Designing a minibinder against Mini-ribonuclease 3

The binder covered a mostly helical face of Mini-ribonuclease 3, where exposed hydrophobic side chains lie among polar and charged ones, with loops along one edge. The target came from the Terrabacteria group, and its sequence may represent a single domain.

Target sequence: MNTKEINILALAFLGDSVYELYIRDYLLKKGINDVNKLQKETVKYVSAKNQAAIIEKLQKEGFFSSSEMNIIKRGRNNRSSNHPKNCDILTYKYATGLEALVGELYLKKNTNRLEQLFNKIWEEN

Starting binder, 93 residues: NDDEEDLYMILRILKAAIKDAGNEFYVKNSGLSPKKFVKKLKKALKKAAKDILKMLAEEYPAVEKYAKEIEKFAKDTMKAKTKKMLKLLLLSQ

The binder's first helix ran across target L9, Y92, S47 and Q39. Its second helix lay by target I89, and its third reached N36 and Q39. All structures and binding effects here were computed, and only experiments could confirm them. Each step changed the baseline, the best design so far, and was compared with it.

Step 1. The binder changes were A to D at position 16, E to Y at 59 and K to Q at 84. The alanine had rested on target Y92, the glutamate had paired with K93, and the lysine had sat near the like-charged R24. Together they were predicted to be tolerated, and the baseline stayed. The tyrosine traded the salt bridge for contacts with target N82, P84, I89 and K93. The glutamine removed one possible repulsion, while the aspartate introduced another near target E99, so gains and losses may have cancelled.

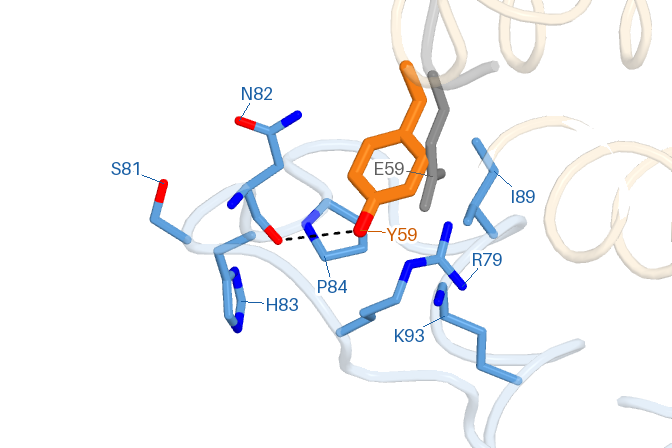
E to Y at position 59 near target N82, P84, I89 and K93, with the old side chain gray, the new one orange and target residues blue. These views use one predicted model apiece and draw its polar contacts as dashes; the text goes by what most predictions agree on, which may be fewer bonds.

Step 2. Next came A to T at position 17, D to N at 20 and K to R at 84. Binder A17 had touched target Y92, D20 had lain against S47 and hydrogen-bonded to the A48 backbone, and K84 had been near R24. Predicted affinity fell. The threonine gained a hydrogen bond to target Y92 and the arginine made no lasting contact, but the asparagine lost the backbone bond. A carboxylate accepts hydrogen bonds more strongly than an amide, which could explain the decline.

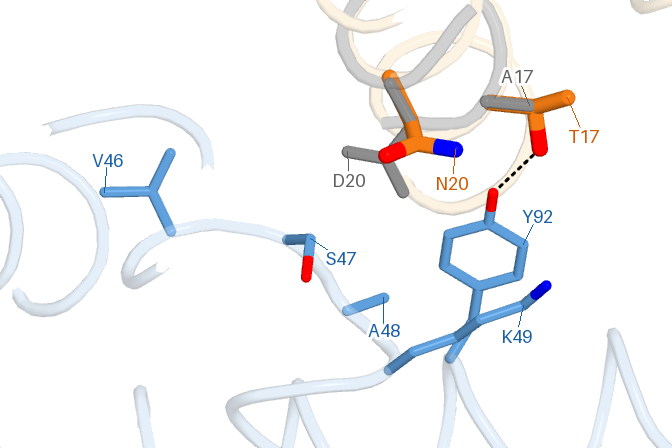
D to N at position 20 and A to T at 17, with target S47, A48 and Y92.

Step 3. This step combined E to Q at position 5, I to M at 13 and D to Y at 20. The original residues had contacted target N7, Y92 and the S47–A48 pair, respectively. The design was predicted to bind much worse. The methionine reached target I89, Y92 and K93, but the glutamine lost the hydrogen bond to N7, and the tyrosine touched S47 without bonding to A48. A bulky ring may fit poorly at this polar site, though the other changes could have contributed.

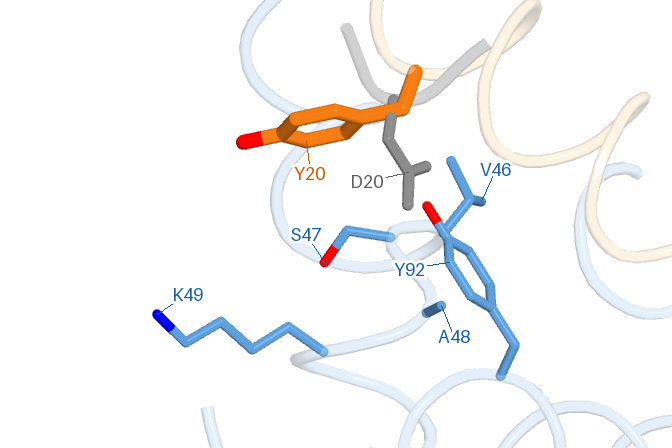
D to Y at position 20, with target V46, S47 and A48.

Step 4. The changes were D to I at position 20, I to H at 52 and M to D at 55. Besides the aspartate's bond to target A48, these positions had supplied contacts with Y92 and I89 (binder I52) and with D88 and I89 (binder M55). The combination was predicted to be severely damaging. The binder could not be placed reliably, so new contacts were unknown. Isoleucine's side chain cannot hydrogen-bond, and an acid at 55 might repel target D88.

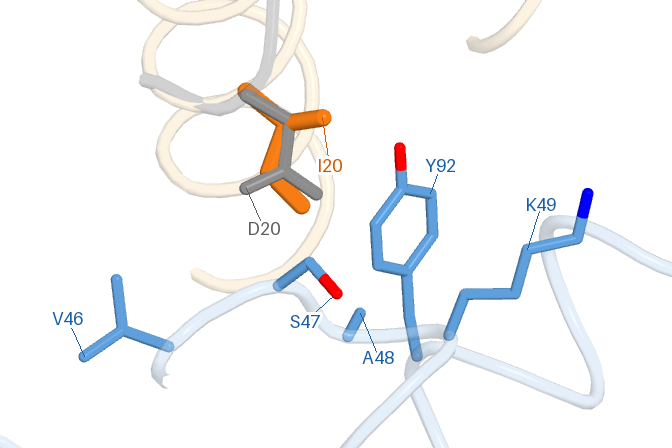
D to I at position 20, with target S47, A48 and Y92.

Step 5. Here the binder received D to E at position 6, E to L at 59 and L to Q at 88. D6 and E59 had formed salt bridges with target R79 and K93, and L88 had leaned on target Q39. Predicted affinity dropped. The longer acid no longer held target R79, the leucine touched I89 instead of K93, and the glutamine hydrogen-bonded to Q39 while binder N23 lost its own bond there. The lost polar contacts may have outweighed the gains.

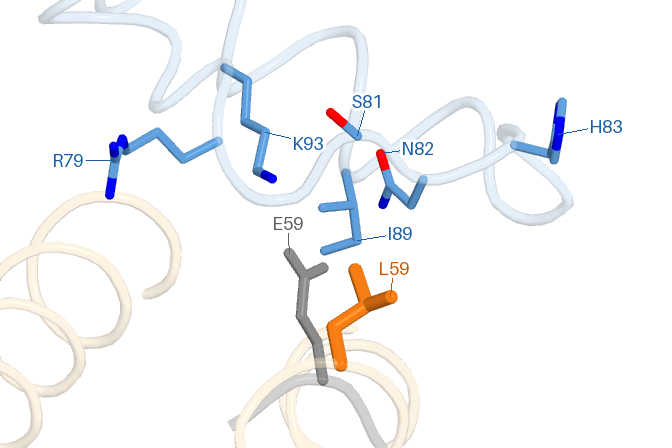
E to L at position 59, with target R79, I89 and K93.

Step 6. The only change was E to L at position 58, where the glutamate had made no lasting target contact. Predicted affinity was essentially unchanged. The leucine also stayed clear of the target, which probably explained the indifference. Binder D2 lost its salt bridge to target R79 without evident cost.

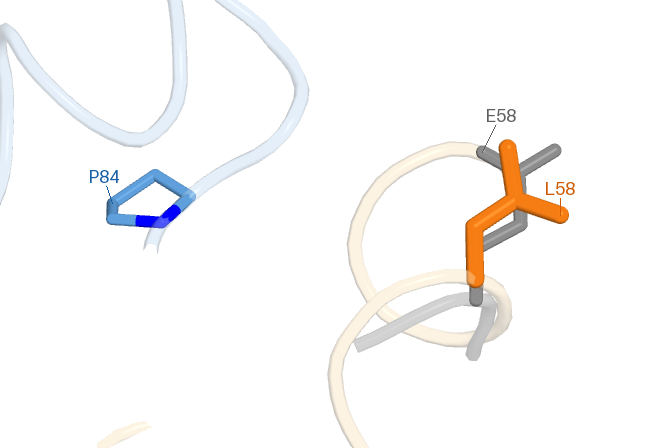
E to L at position 58, with target P84.

Step 7. This step made Y to W at position 26, Y to M at 60 and K to I at 84. Binder Y26 had hydrogen-bonded to target N36 and lain against Q39 and K40, Y60 had grazed R79 and K93, and K84 had neighboured R24. The result was predicted to bind worse. Tryptophan kept target N36 and Q39 but lost K40, and neither of the other new residues engaged the target. Binder S30 also lost its bond to K40, so a looser fit there was one possible cause.

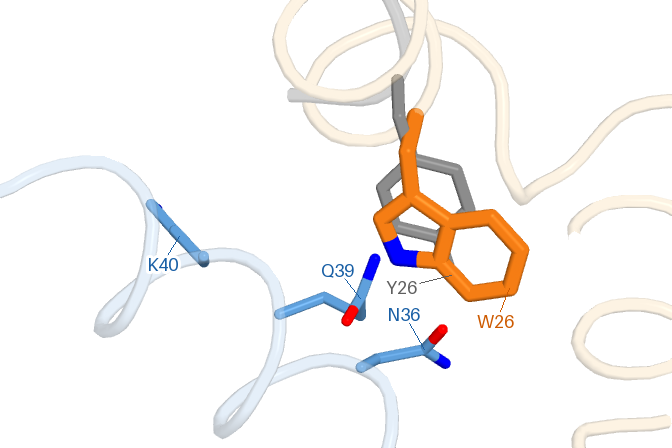
Y to W at position 26, with target N36, Q39 and K40.

Step 8. The changes were R to Q at position 12, D to K at 20 and L to M at 88. The arginine had touched target A12 and paired with E99, the aspartate had bonded to A48, and the leucine had met Q39. This set was predicted to be damaging. Glutamine touched target T96 and hydrogen-bonded to E99, and methionine kept Q39, but lysine merely brushed Y92. Losing both the salt bridge and the backbone bond plausibly accounted for the result.

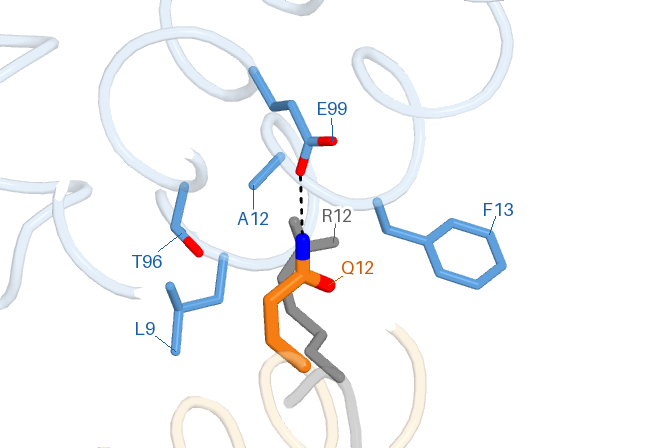
R to Q at position 12, with target A12, T96 and E99.

Step 9. Next were D to Y at position 6, Y to L at 26 and E to D at 58. Binder D6 had paired with target R79, Y26 had spanned N36, Q39 and K40, and E58 had been free of the target. Predicted affinity fell. The new tyrosine touched target R79 without a salt bridge, the leucine retained only Q39, and the aspartate remained free. As in step 7, contacts with target K40 were lost, suggesting that tyrosine's shape suited position 26.

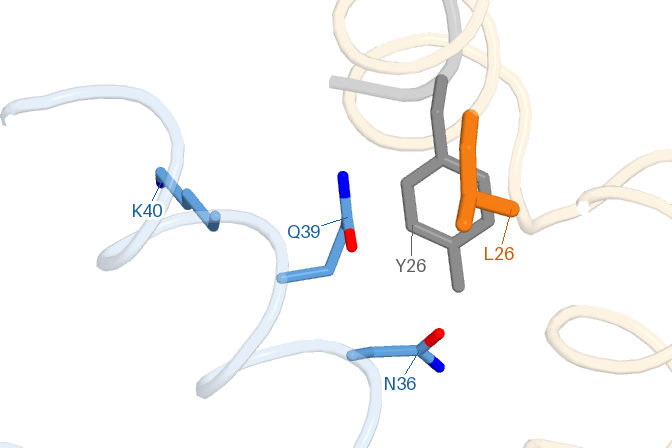
Y to L at position 26, with target N36, Q39 and K40.

Step 10. A single change, N to S at position 23, shortened a residue that had hydrogen-bonded to target Q39 and touched V43. It was predicted to be tolerated, without displacing the baseline. Serine lost target V43 but kept the bond to Q39, so a small polar group seemed sufficient.

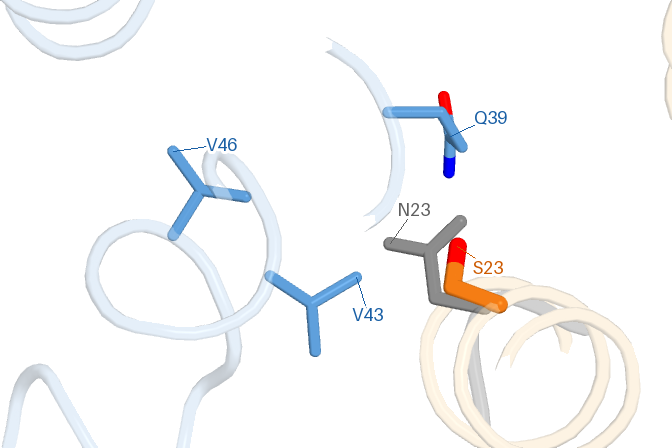
N to S at position 23, with target Q39, V43 and V46.

Step 11. The change L to V at position 56 altered a side chain that had rested against target I89. The design was predicted to bind about as well as the baseline. Valine hardly reached target I89, and binder I52 also lost touch with it. Binder E59 came into contact with I89, perhaps compensating.

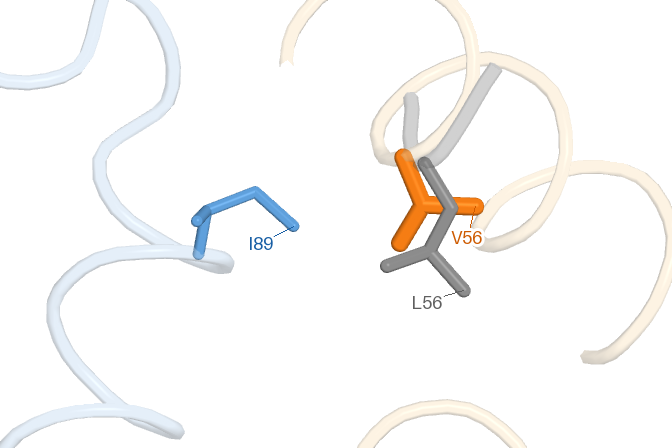
L to V at position 56, with target I89.

Step 12. This step joined I to V at position 13, A to E at 17 and N to V at 23. Binder I13 and A17 had both lain against target Y92, and N23 had bonded to Q39. Predicted affinity fell steeply. No dependable binding arrangement emerged, leaving the cause uncertain. Glutamate may have crowded the target's Y92 ring, and valine at 23 lacked the polar group that asparagine and serine shared.

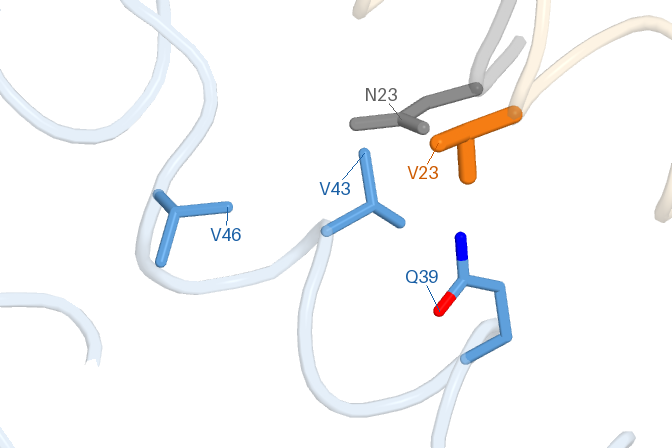
N to V at position 23, with target Q39, V43 and V46.

Step 13. The change was L to F at position 88, where leucine had touched target Q39. It was predicted to be tolerated, and the baseline stood. Phenylalanine kept target Q39 and also reached V35. There was apparently room for a ring, but little reward for the extra contact.

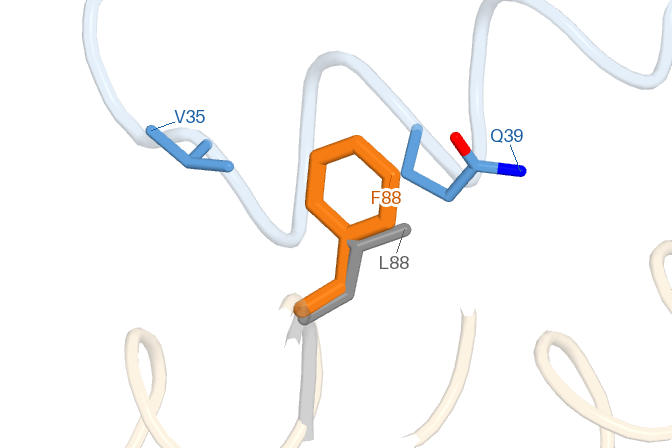
L to F at position 88, with target V35 and Q39.

Step 14. The change S to E at position 30 replaced a loop residue that had hydrogen-bonded to target K40. Predicted affinity held about level. Glutamate formed a salt bridge with target K40, while binder E59 lost its own with K93. Either these offset each other or charge offered little over a neutral hydrogen bond here.

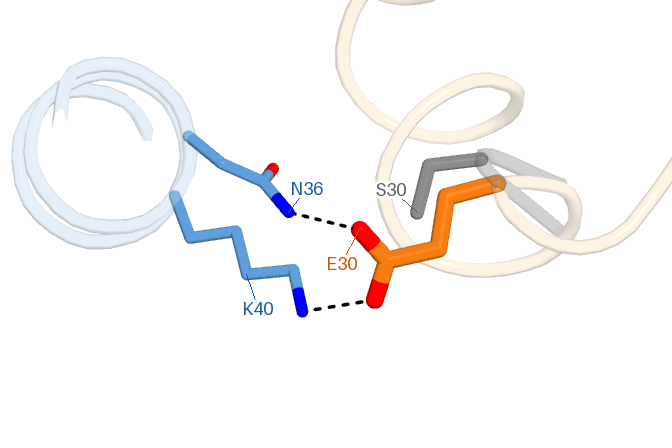
S to E at position 30, with target N36 and K40.

Step 15. The changes were R to Y at position 12, S to T at 30 and M to K at 55. The arginine had contacted target A12 and E99, the serine had bonded to K40, and the methionine had touched D88 and I89. The combination was predicted to be advantageous, and all three changes entered the baseline. Tyrosine lay against target A12 and T96 and hydrogen-bonded to E99 and the A12 backbone. Threonine kept the K40 bond, while lysine paired with target D88 and touched N86 and I89. Both the ring and the lysine combined packing with polar bonding, a plausible benefit, but neither was tested alone.

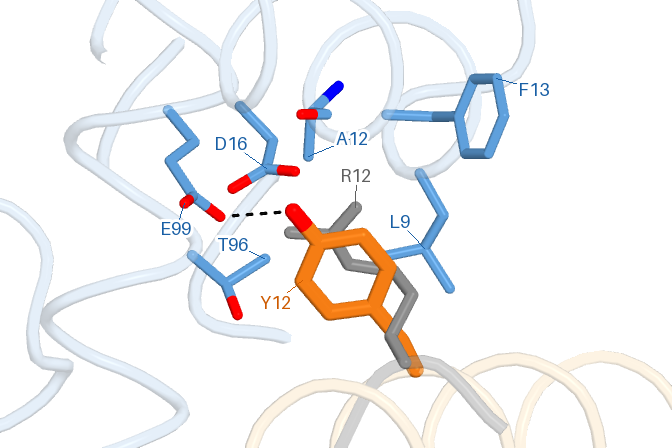
R to Y at position 12, with target A12, T96 and E99.

Step 16. On this baseline came P to D at position 61, at the start of the third helix, where proline had made no lasting target contact. Predicted affinity rose, and the change was carried forward. Aspartate touched and hydrogen-bonded to target H83, and binder Y12 gained contact with target L9. The gain probably came from engaging the H83 loop, as a carboxylate is a good partner for histidine.

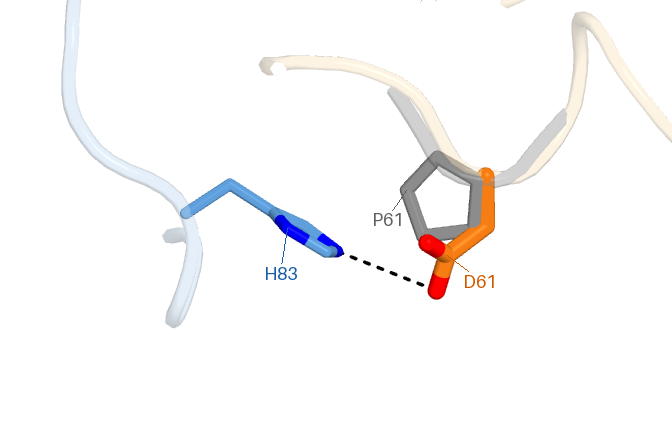
P to D at position 61, with target H83.

Step 17. The change M to L at position 9 affected a residue lying among target L9, N77 and K93. The design was predicted to bind worse, and the change was dropped. Leucine kept target L9 and N77 but missed K93, and binder T30 lost hold of K40. Methionine's longer, unbranched chain may have spanned this site better.

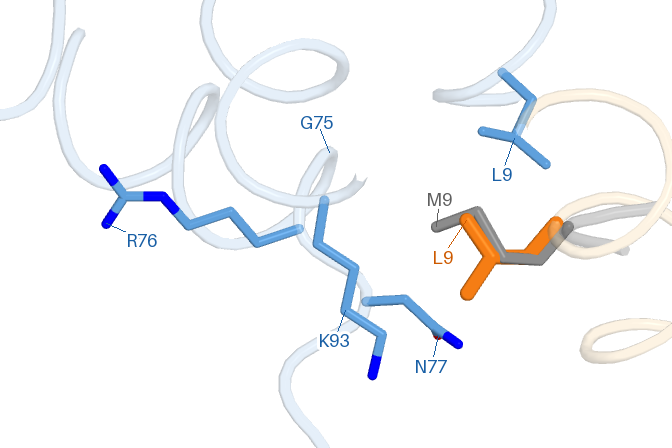
M to L at position 9, with target L9, N77 and K93.

Step 18. The changes were Y to M at position 12, T to P at 30 and K to Q at 55. The tyrosine had bonded to target A12 and E99, the threonine to K40, and the lysine had paired with D88. Together they were predicted to be damaging. Methionine touched target L9 and A12 without hydrogen bonds, proline left K40, and glutamine kept a neutral bond to D88. Weaker polar contacts were the likely cause, though the cost could not be assigned to one position.

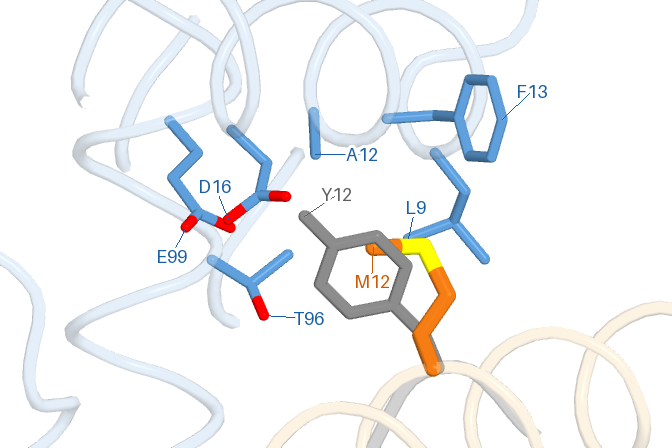
Y to M at position 12, with target L9, A12, T96 and E99.

The best design came from step 16 and was predicted to bind far better than the start, with a confidently modelled interface. It carried R to Y at position 12, S to T at 30, M to K at 55 and P to D at 61.

Final binder: NDDEEDLYMILYILKAAIKDAGNEFYVKNTGLSPKKFVKKLKKALKKAAKDILKKLAEEYDAVEKYAKEIEKFAKDTMKAKTKKMLKLLLLSQ

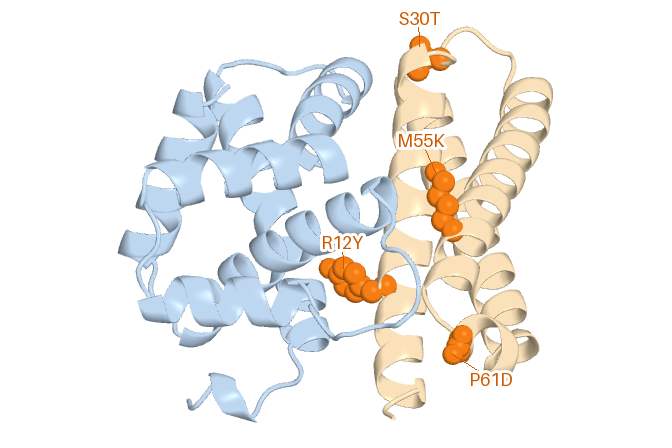
The final complex, with the target pale blue, the binder pale orange and side chains that differ from the start as orange spheres.

For this target, the predictions favored hydrophobic cover of Y92 and I89, supplied by binder I13, A17 and I52, surrounded by well-matched polar groups. Single changes supported aspartate at binder position 61, facing target H83, and methionine over leucine at 9. Evidence from combined changes favored tyrosine at 12 for target A12 and E99, lysine at 55 for D88, aspartate at 20 for the A48 backbone, tyrosine at 26 for N36 and Q39, and aspartate at 6 for R79. Positions 23 and 30 appeared to need hydrogen-bonding side chains for target Q39 and K40, while 56, 58 and 88 each accepted another hydrophobic residue.

The predictions argued most consistently against replacing binder D20, since every design that did so fared worse, although always alongside other changes. They also suggested avoiding acids at binder positions 17 and 55, beside target Y92 and D88, and nonpolar replacements that remove the hydrogen bonds at 12, 23 or 30.